The starting design was a 75-residue minibinder set against a bacterial Roadblock/LAMTOR2 domain-containing protein.

Target sequence: MTEIQKILAEFTNIEGVHTACLVGRDGFLLDSLARAGIDSEMIGAIASSGFGSAESMGNQLGQGDLRMTMFEFANGPVMFAPVGEEAFLVIVADQETNLGWIRISIKKNSKKIQQVAAL

Starting binder sequence: DLGPTIRVKVRITDEDGDVEDRIGTARMVSDNDMLAELDDSGERLLVNLEQIDMDTDDDDLLVLEMSPSQYRVVN

This is the structural model for those sequences.
Amino acid sequence: MTEIQKILAEFTNIEGVHTACLVGRDGFLLDSLARAGIDSEMIGAIASSGFGSAESMGNQLGQGDLRMTMFEFANGPVMFAPVGEEAFLVIVADQETNLGWIRISIKKNSKKIQQVAAL
Amino acid sequence: DLGPTIRVKVRITDEDGDVEDRIGTARMVSDNDMLAELDDSGERLLVNLEQIDMDTDDDDLLVLEMSPSQYRVVN
């Protein structure tokens, strides 16, 4: 496993989390641990558009920097969180996950991911 | 069972701007609530994660940043 993947494993070790991706804000996949059948590069391309739109919305509304966003889907959440100025995380989980623990893990690991990925 | 425990620094800033840092062990007790037990007193604080900020210090210890109004002492 890569050093980035070792950190991403801290997310996929959370009950219910099955996919964790590190994506450049330009849409290129930097690294991932994904459930079989998931196209991580396609996720990166789609997610970067959504992440950029969320950041723009916060800026236009005067809400400041995006800290985290969550999309609640029928089968579970998808969460985005910034990692420095050049990347963001995509975390995909089932409905049985603990959202609080995911949020804690994002805050705990954000600086380490930046360092390891040279962001 | 909502997950394991984690070491935390509870940073409380009062209305005068005075900061007190206390070390403890915390666990999630719901999707939004964390129970932190302080090492120095055994005091247990119930904290809603939606109402506080989190950061890490220079040692990568999770810091829970709050005011006195953002937690409740429980027993």

The binder sat along a target helix that presented two hydrophobic side chains, Trp101 and Ile104. Binder Pro4 and Ile6 rested on Trp101, while binder Met34, Leu49, Met54 and Leu62 gathered around Ile104, and Met28 reached both. Polar contacts bordered this patch. Binder Asp31 made a backbone hydrogen bond with target Gly100, binder Asp53 paired with target Arg67, and binder Asp55 and Thr56 held target Lys111.

All structures and outcomes here were computed by comparing predicted complexes, and none was measured.

## Variant 1: M28F

M28F put an aromatic ring in place of binder Met28, a loop residue lying against target Gly100, Trp101 and Ile104. Predicted engagement of the target persisted about unchanged, and the start remained the running best. Phe28 kept those partners and added target Asn98, while binder Asp60 reached target Lys108 and Lys112. The ring apparently covered this surface about as well as methionine.

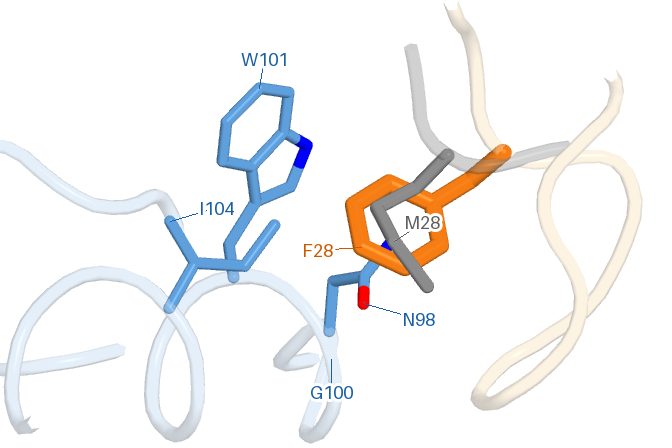
M28F beside target Asn98, Gly100, Trp101 and Ile104, with the old side chain gray, the new one orange and target residues blue. Throughout, dashed lines are the polar contacts of just the one model drawn; the discussion ignores those that don't recur across predictions.

## Variant 2: I6Q, M34Y and D53Y

I6Q and M34Y changed binder strand residues that touched target Trp101 and Ile104, respectively, and D53Y replaced the salt-bridge partner of target Arg67. With these edits, the binder likely ranked below the running best. It could not be placed reliably on the target. A polar amide beside Trp101, crowding at Ile104 or a bulky ring near Arg67 could each have contributed.

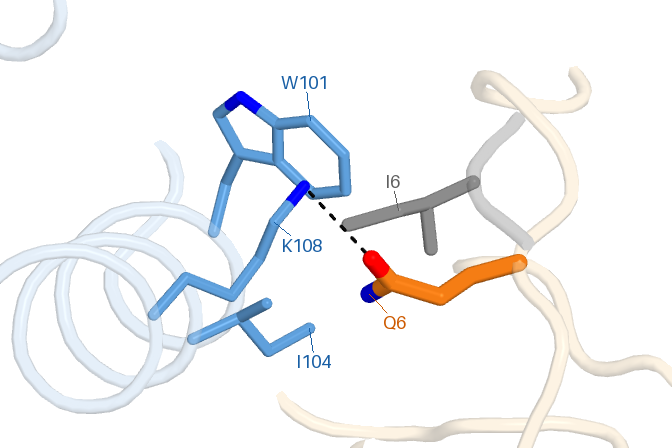
I6Q with target Trp101, Ile104 and Lys108.

## Variant 3: D31N

D31N removed the charge from binder Asp31, whose loop backbone bonded to that of target Gly100. What happened to predicted binding was that it roughly stayed put, and the edit was not kept. Asn31 preserved that bond, rested against target Leu99 and hydrogen-bonded to its backbone. The similar shapes of aspartate and asparagine probably made the swap easy to accommodate.

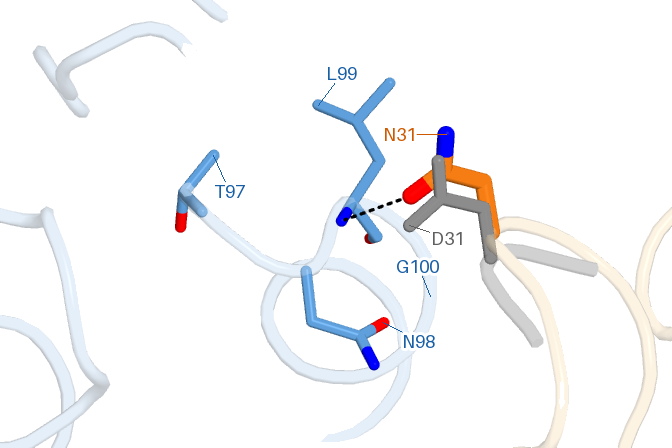
D31N with target Thr97, Asn98, Leu99 and Gly100.

## Variant 4: D31P and D53Y

D31P placed proline where the binder's backbone met target Gly100, and D53Y again replaced the aspartate paired with target Arg67. Should the binder carry both, its affinity was expected to fall. No dependable bound arrangement emerged. Proline lacks a backbone NH and restricts loop geometry, which could have disturbed the Gly100 contact, but the tyrosine, shared with variant 2, was also a suspect.

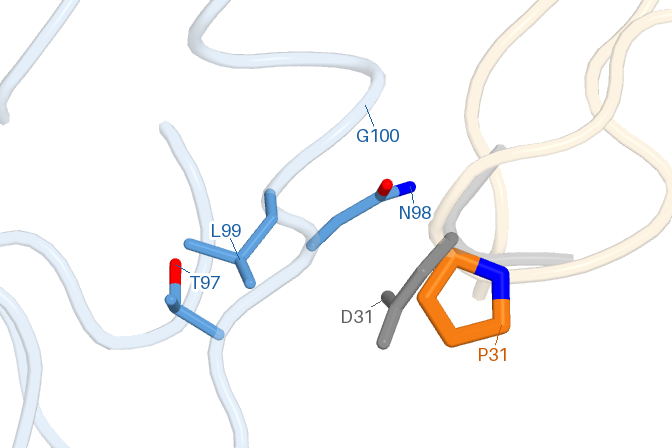
D31P near target Thr97, Asn98, Leu99 and Gly100.

## Variant 5: D53Q

D53Q exchanged the binder strand aspartate that paired with target Arg67 for a longer, neutral amide. Under this edit, modelled affinity moved upward, and the variant became the running best. Gln53 only grazed Arg67, but elsewhere binder Met28 and Ser30 reached target Asn98, and binder Asp31 bonded to the backbone of target Leu99. Better seating of that loop may have outweighed the lost salt bridge.

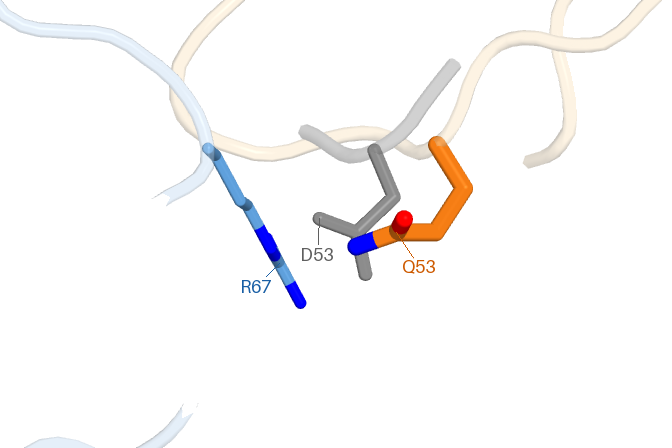
D53Q beside target Arg67.

## Variant 6: L49W

L49W enlarged binder Leu49, a loop residue resting on target Ile104. Predicted engagement of the target waned sharply against the running best, and the model found no convincing fit. Tryptophan is hydrophobic too, so the likely problem was size: its rigid double ring may not have fitted among the side chains already surrounding Ile104.

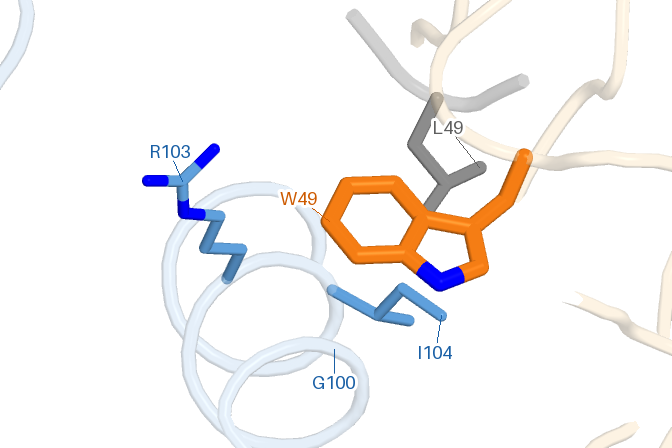
L49W with target Gly100, Arg103 and Ile104.

## Variant 7: D31N

D31N was tried on the Gln53 design, where binder Asp31 already touched target Leu99 and bonded to the backbones of Leu99 and Gly100. With it, the binder likely ranked alongside the running best, which was retained. Asn31 reproduced these contacts, and binder Gln53 gained a hydrogen bond to target Arg67. The loop evidently had little need for a negative charge here.

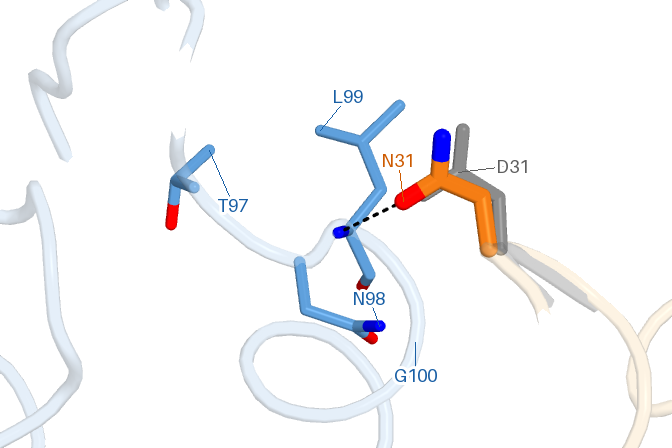
D31N beside target Thr97, Asn98, Leu99 and Gly100.

## Variant 8: M28I

M28I introduced a branched side chain at binder Met28, which spanned target Asn98, Gly100, Trp101 and Ile104. What happened to computed binding was that it went down, and the binder's position became uncertain. Since phenylalanine had been tolerated, hydrophobicity alone seemed insufficient. Isoleucine is shorter and branches next to the backbone, so it may have lacked reach or strained the loop.

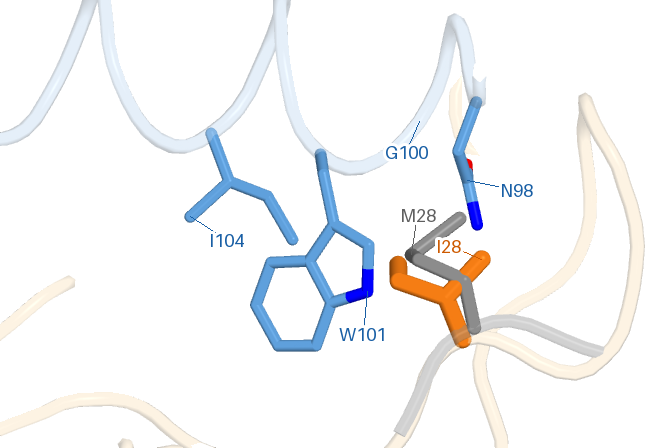
M28I with target Asn98, Gly100, Trp101 and Ile104.

## Variant 9: T5W and M54E

T5W enlarged a binder loop residue that only brushed target Trp101, and M54E put an acid on the strand where methionine lay against target Ile104 and Lys107. Should the binder carry this pair, its affinity was predicted to fall steeply. No reliable complex was obtained. Burying a charge against Ile104 was a plausible cost despite the nearby lysine, although the added tryptophan could also have interfered.

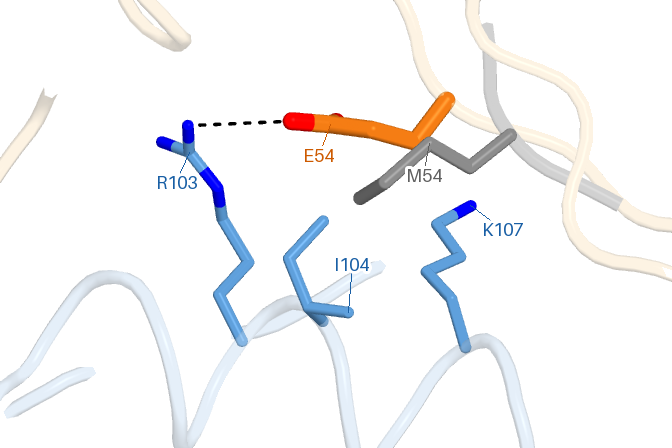
M54E with target Arg103, Ile104 and Lys107.

## Variant 10: D31T

D31T put threonine in the binder loop where aspartate contacted target Leu99 and Gly100. Under this edit, predicted affinity moved downward, with no well-defined docking. Threonine branches close to the backbone and has less polar reach than aspartate or asparagine, so it perhaps could not reproduce their hydrogen-bond geometry.

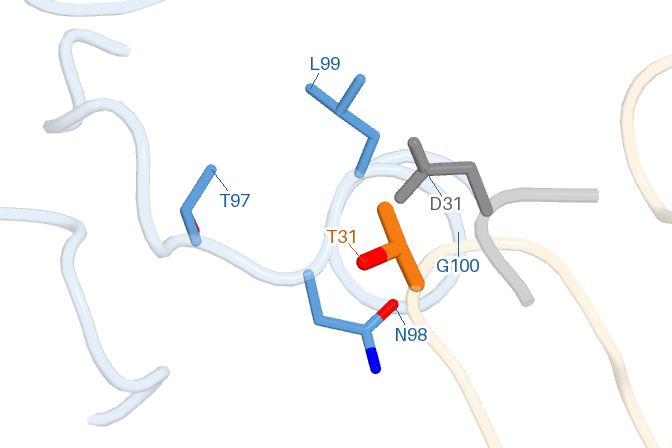
D31T with target Thr97, Asn98, Leu99 and Gly100.

## Variant 11: P4R

P4R replaced the binder loop proline resting on target Trp101 with a long, positive side chain. Predicted engagement of the target intensified, and P4R joined D53Q in the running best. Arg4 kept Trp101, lay against target Ile14 and hydrogen-bonded to the backbone of target Asn13. Binder Asp1 also formed hydrogen bonds with target Glu15 despite their like charges, while binder Met28 left target Asn98. Arginine's length probably let it link the helix patch to a second part of the target.

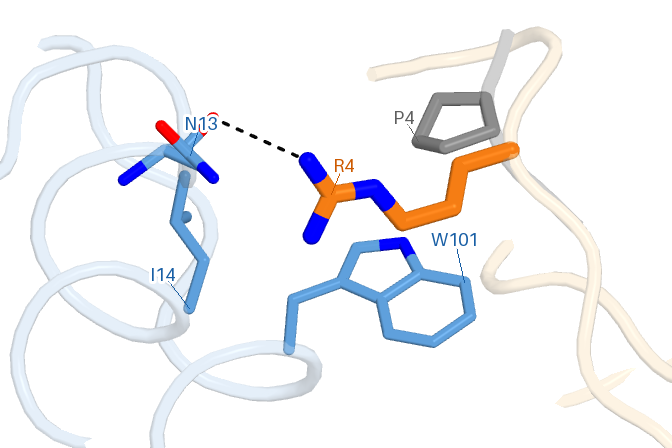
P4R with target Asn13, Ile14 and Trp101.

## Variant 12: D1S

D1S removed the acidic side chain of binder Asp1, which hydrogen-bonded with target Glu15 but sat near its negative charge. With this edit, the binder likely ranked level with the running best, and Asp1 stayed. Ser1 made no lasting contact, and binder Ile6 and Thr56 lost contacts with target Lys108 and Lys111, respectively. Relief of repulsion may have offset the losses.

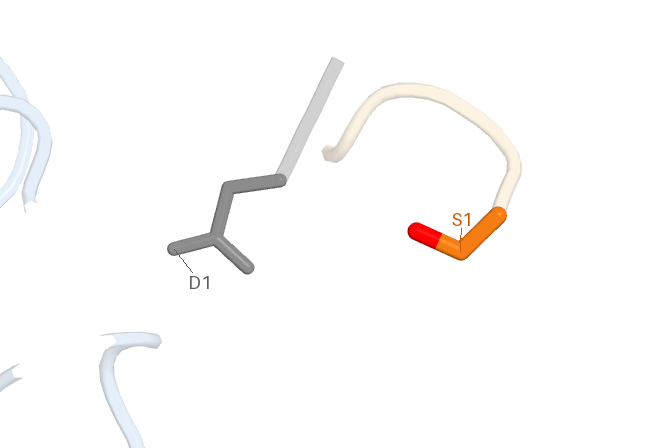
D1S with the old binder laid onto the new pose and no target residue close enough to draw.

## Variant 13: R4M and A26W

R4M replaced the binder arginine touching target Asn13, Ile14 and Trp101, and A26W enlarged a strand alanine at the fringe of Trp101. What happened to predicted binding was that it went far down, leaving no trustworthy placement. Methionine cannot supply arginine's side-chain hydrogen bonds, and the new tryptophan may have crowded Trp101, but their shares could not be separated.

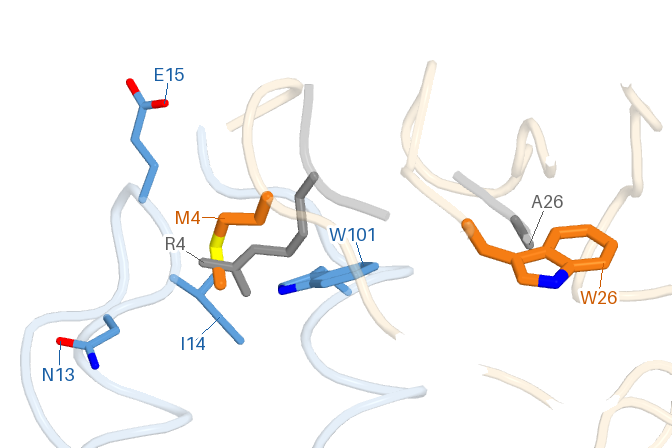
R4M and A26W with target Asn13, Ile14, Glu15 and Trp101.

## Variant 14: R4A

R4A cut binder Arg4, the partner of target Asn13, Ile14 and Trp101, back to a methyl group. Should the binder carry it, affinity was expected to fall. Ala4 scarcely reached Trp101, and binder Asp1 lost its hydrogen bonds with target Glu15. This suggested that P4R had helped through the arginine side chain itself, beyond any freedom gained by removing proline.

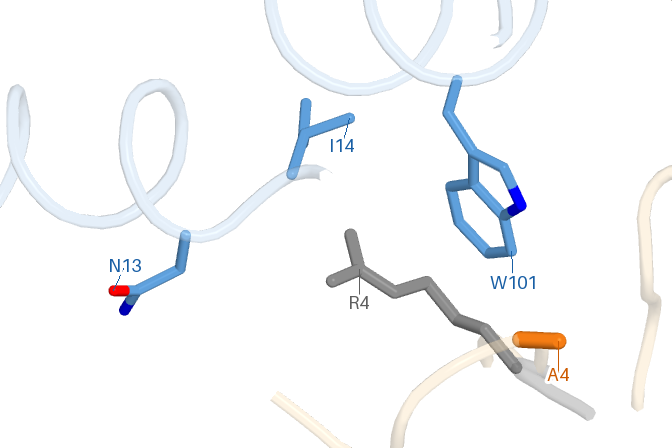
R4A with target Asn13, Ile14 and Trp101.

## Variant 15: L62Q

L62Q put a polar amide in place of binder Leu62, a strand residue against target Ile104. Under this edit, computed affinity moved steeply downward, and the binder found no settled position. The two side chains are broadly similar in size, so the likely cost was polarity where the surroundings offered few hydrogen-bond partners.

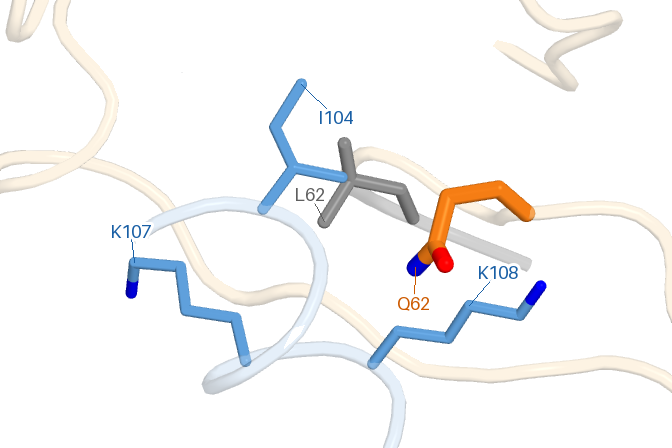
L62Q with target Ile104, Lys107 and Lys108.

## Variant 16: D31N and Q53D

D31N neutralized the binder residue facing target Leu99 and Gly100, while Q53D restored aspartate where glutamine was by then hydrogen-bonded to target Arg67. Predicted engagement intensified, and both edits entered the running best. Asn31 kept the loop contacts, Asp53 recovered the salt bridge, and binder Met28 regained target Asn98, though binder Asp1 lost a bond to target Glu15. D31N alone had been neutral and removing Asp53 had earlier helped, so the gain probably depended on the combination or on Arg4 being present.

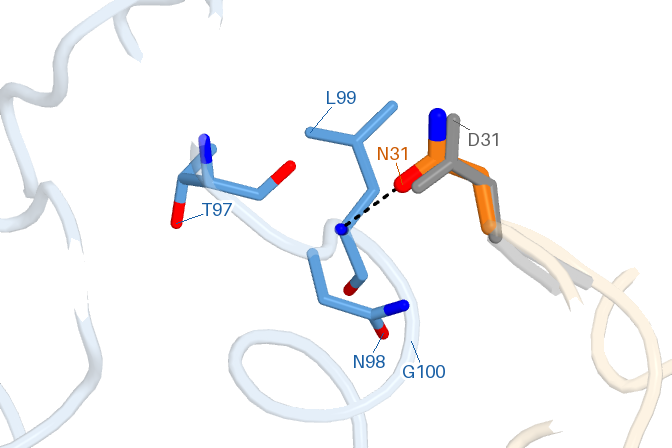
D31N near target Thr97, Asn98, Leu99 and Gly100.

## Variant 17: I6R and L62E

I6R and L62E charged two binder strand positions: Ile6 lay against target Trp101 and Lys108, and Leu62 against target Ile104. With both, the binder likely ranked far below the running best. Its placement was unresolved. Arginine may have been repelled by Lys108, and glutamate would be costly to bury at Ile104, in line with L62Q, though neither edit was tested alone.

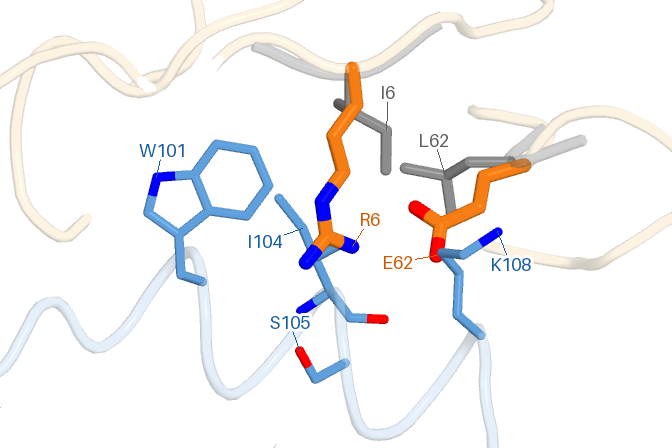
I6R and L62E, laid onto the earlier design's pose, with target Trp101, Ile104, Ser105 and Lys108.

## Variant 18: I23L, S30T and N32Y

I23L changed a binder strand residue with no regular target contact. S30T and N32Y altered the binder loop, where the Ser30 backbone bonded to target Asn98 and Asn32 skimmed target Arg103. What happened to modelled binding was that it went up, and all three edits were carried forward.

Thr30 made a backbone bond with target Gly100, while Leu23 and Tyr32 had no persistent contacts. Binder Val29 took over from Met28 against target Gly100 and Trp101, and its backbone bonded to Asn98. The loop seemed to have shifted into a better fit, but no single edit could be credited.

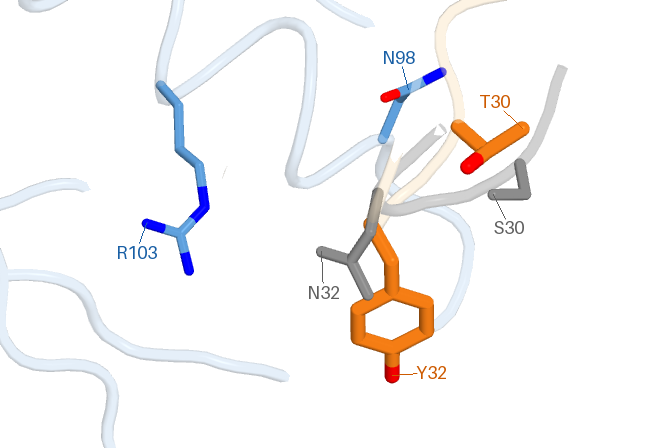
S30T and N32Y with target Asn98 and Arg103.

## Variant 19: T30Q and L49E

T30Q and L49E changed two binder loop residues at target Gly100, which Thr30 held through a backbone bond and Leu49 rested against. Should the binder carry them, its affinity was predicted to fall sharply. No credible bound structure resulted. Glycine has no side chain to compensate a buried glutamate, and glutamine may also have unsettled the neighbouring loop.

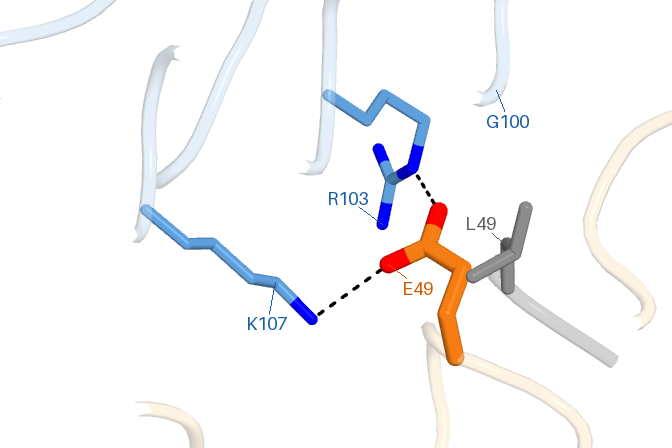
L49E with target Gly100, Arg103 and Lys107.

## The overall best and what the target favored

Variant 18 was the overall best, with a confidently modelled interface and predicted binding far above the start. It carried P4R, I23L, S30T, D31N and N32Y, with position 53 back at aspartate.

Final binder sequence: DLGRTIRVKVRITDEDGDVEDRLGTARMVTNYDMLAELDDSGERLLVNLEQIDMDTDDDDLLVLEMSPSQYRVVN

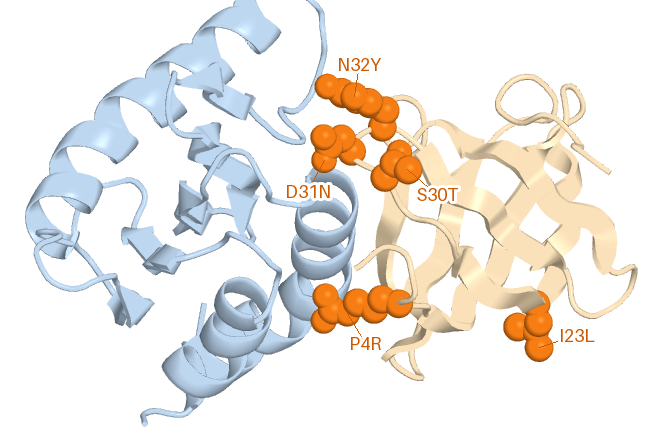
The final complex, with the target pale blue, the binder pale orange and side chains that differ from the start as orange spheres.

The predictions favored well-fitted hydrophobic cover over target Gly100, Trp101 and Ile104, finally supplied by binder Ile6, Val29, Leu49 and Met54. Leucine was also preferred at binder position 62, although it was no longer among the final contacts. At position 4, arginine outranked proline and alanine, but only its Trp101 contact persisted in the final model.

At the start of the target helix, the models favored a binder loop, Val29 to Asn31, that made backbone-mediated hydrogen bonds with target Asn98, Leu99 and Gly100, with asparagine or aspartate at position 31. Acids suited the positive rim, where binder Glu50, Asp53, Asp55 and Asp60 paired with target Arg103, Arg67, Lys111 and Lys108, respectively. Of these acids, only Asp53 was varied, and its value appeared to depend on context.

Single edits argued for avoiding tryptophan at binder position 49, glutamine at 62, alanine at 4, and side chains branched next to the backbone at 28 and 31. Every variant that put a charge at 6, 49, 54 or 62 was predicted to bind far worse, though each carried a second edit. Overall, the predictions favored a nonpolar centre without excess bulk, with charges kept at its edge.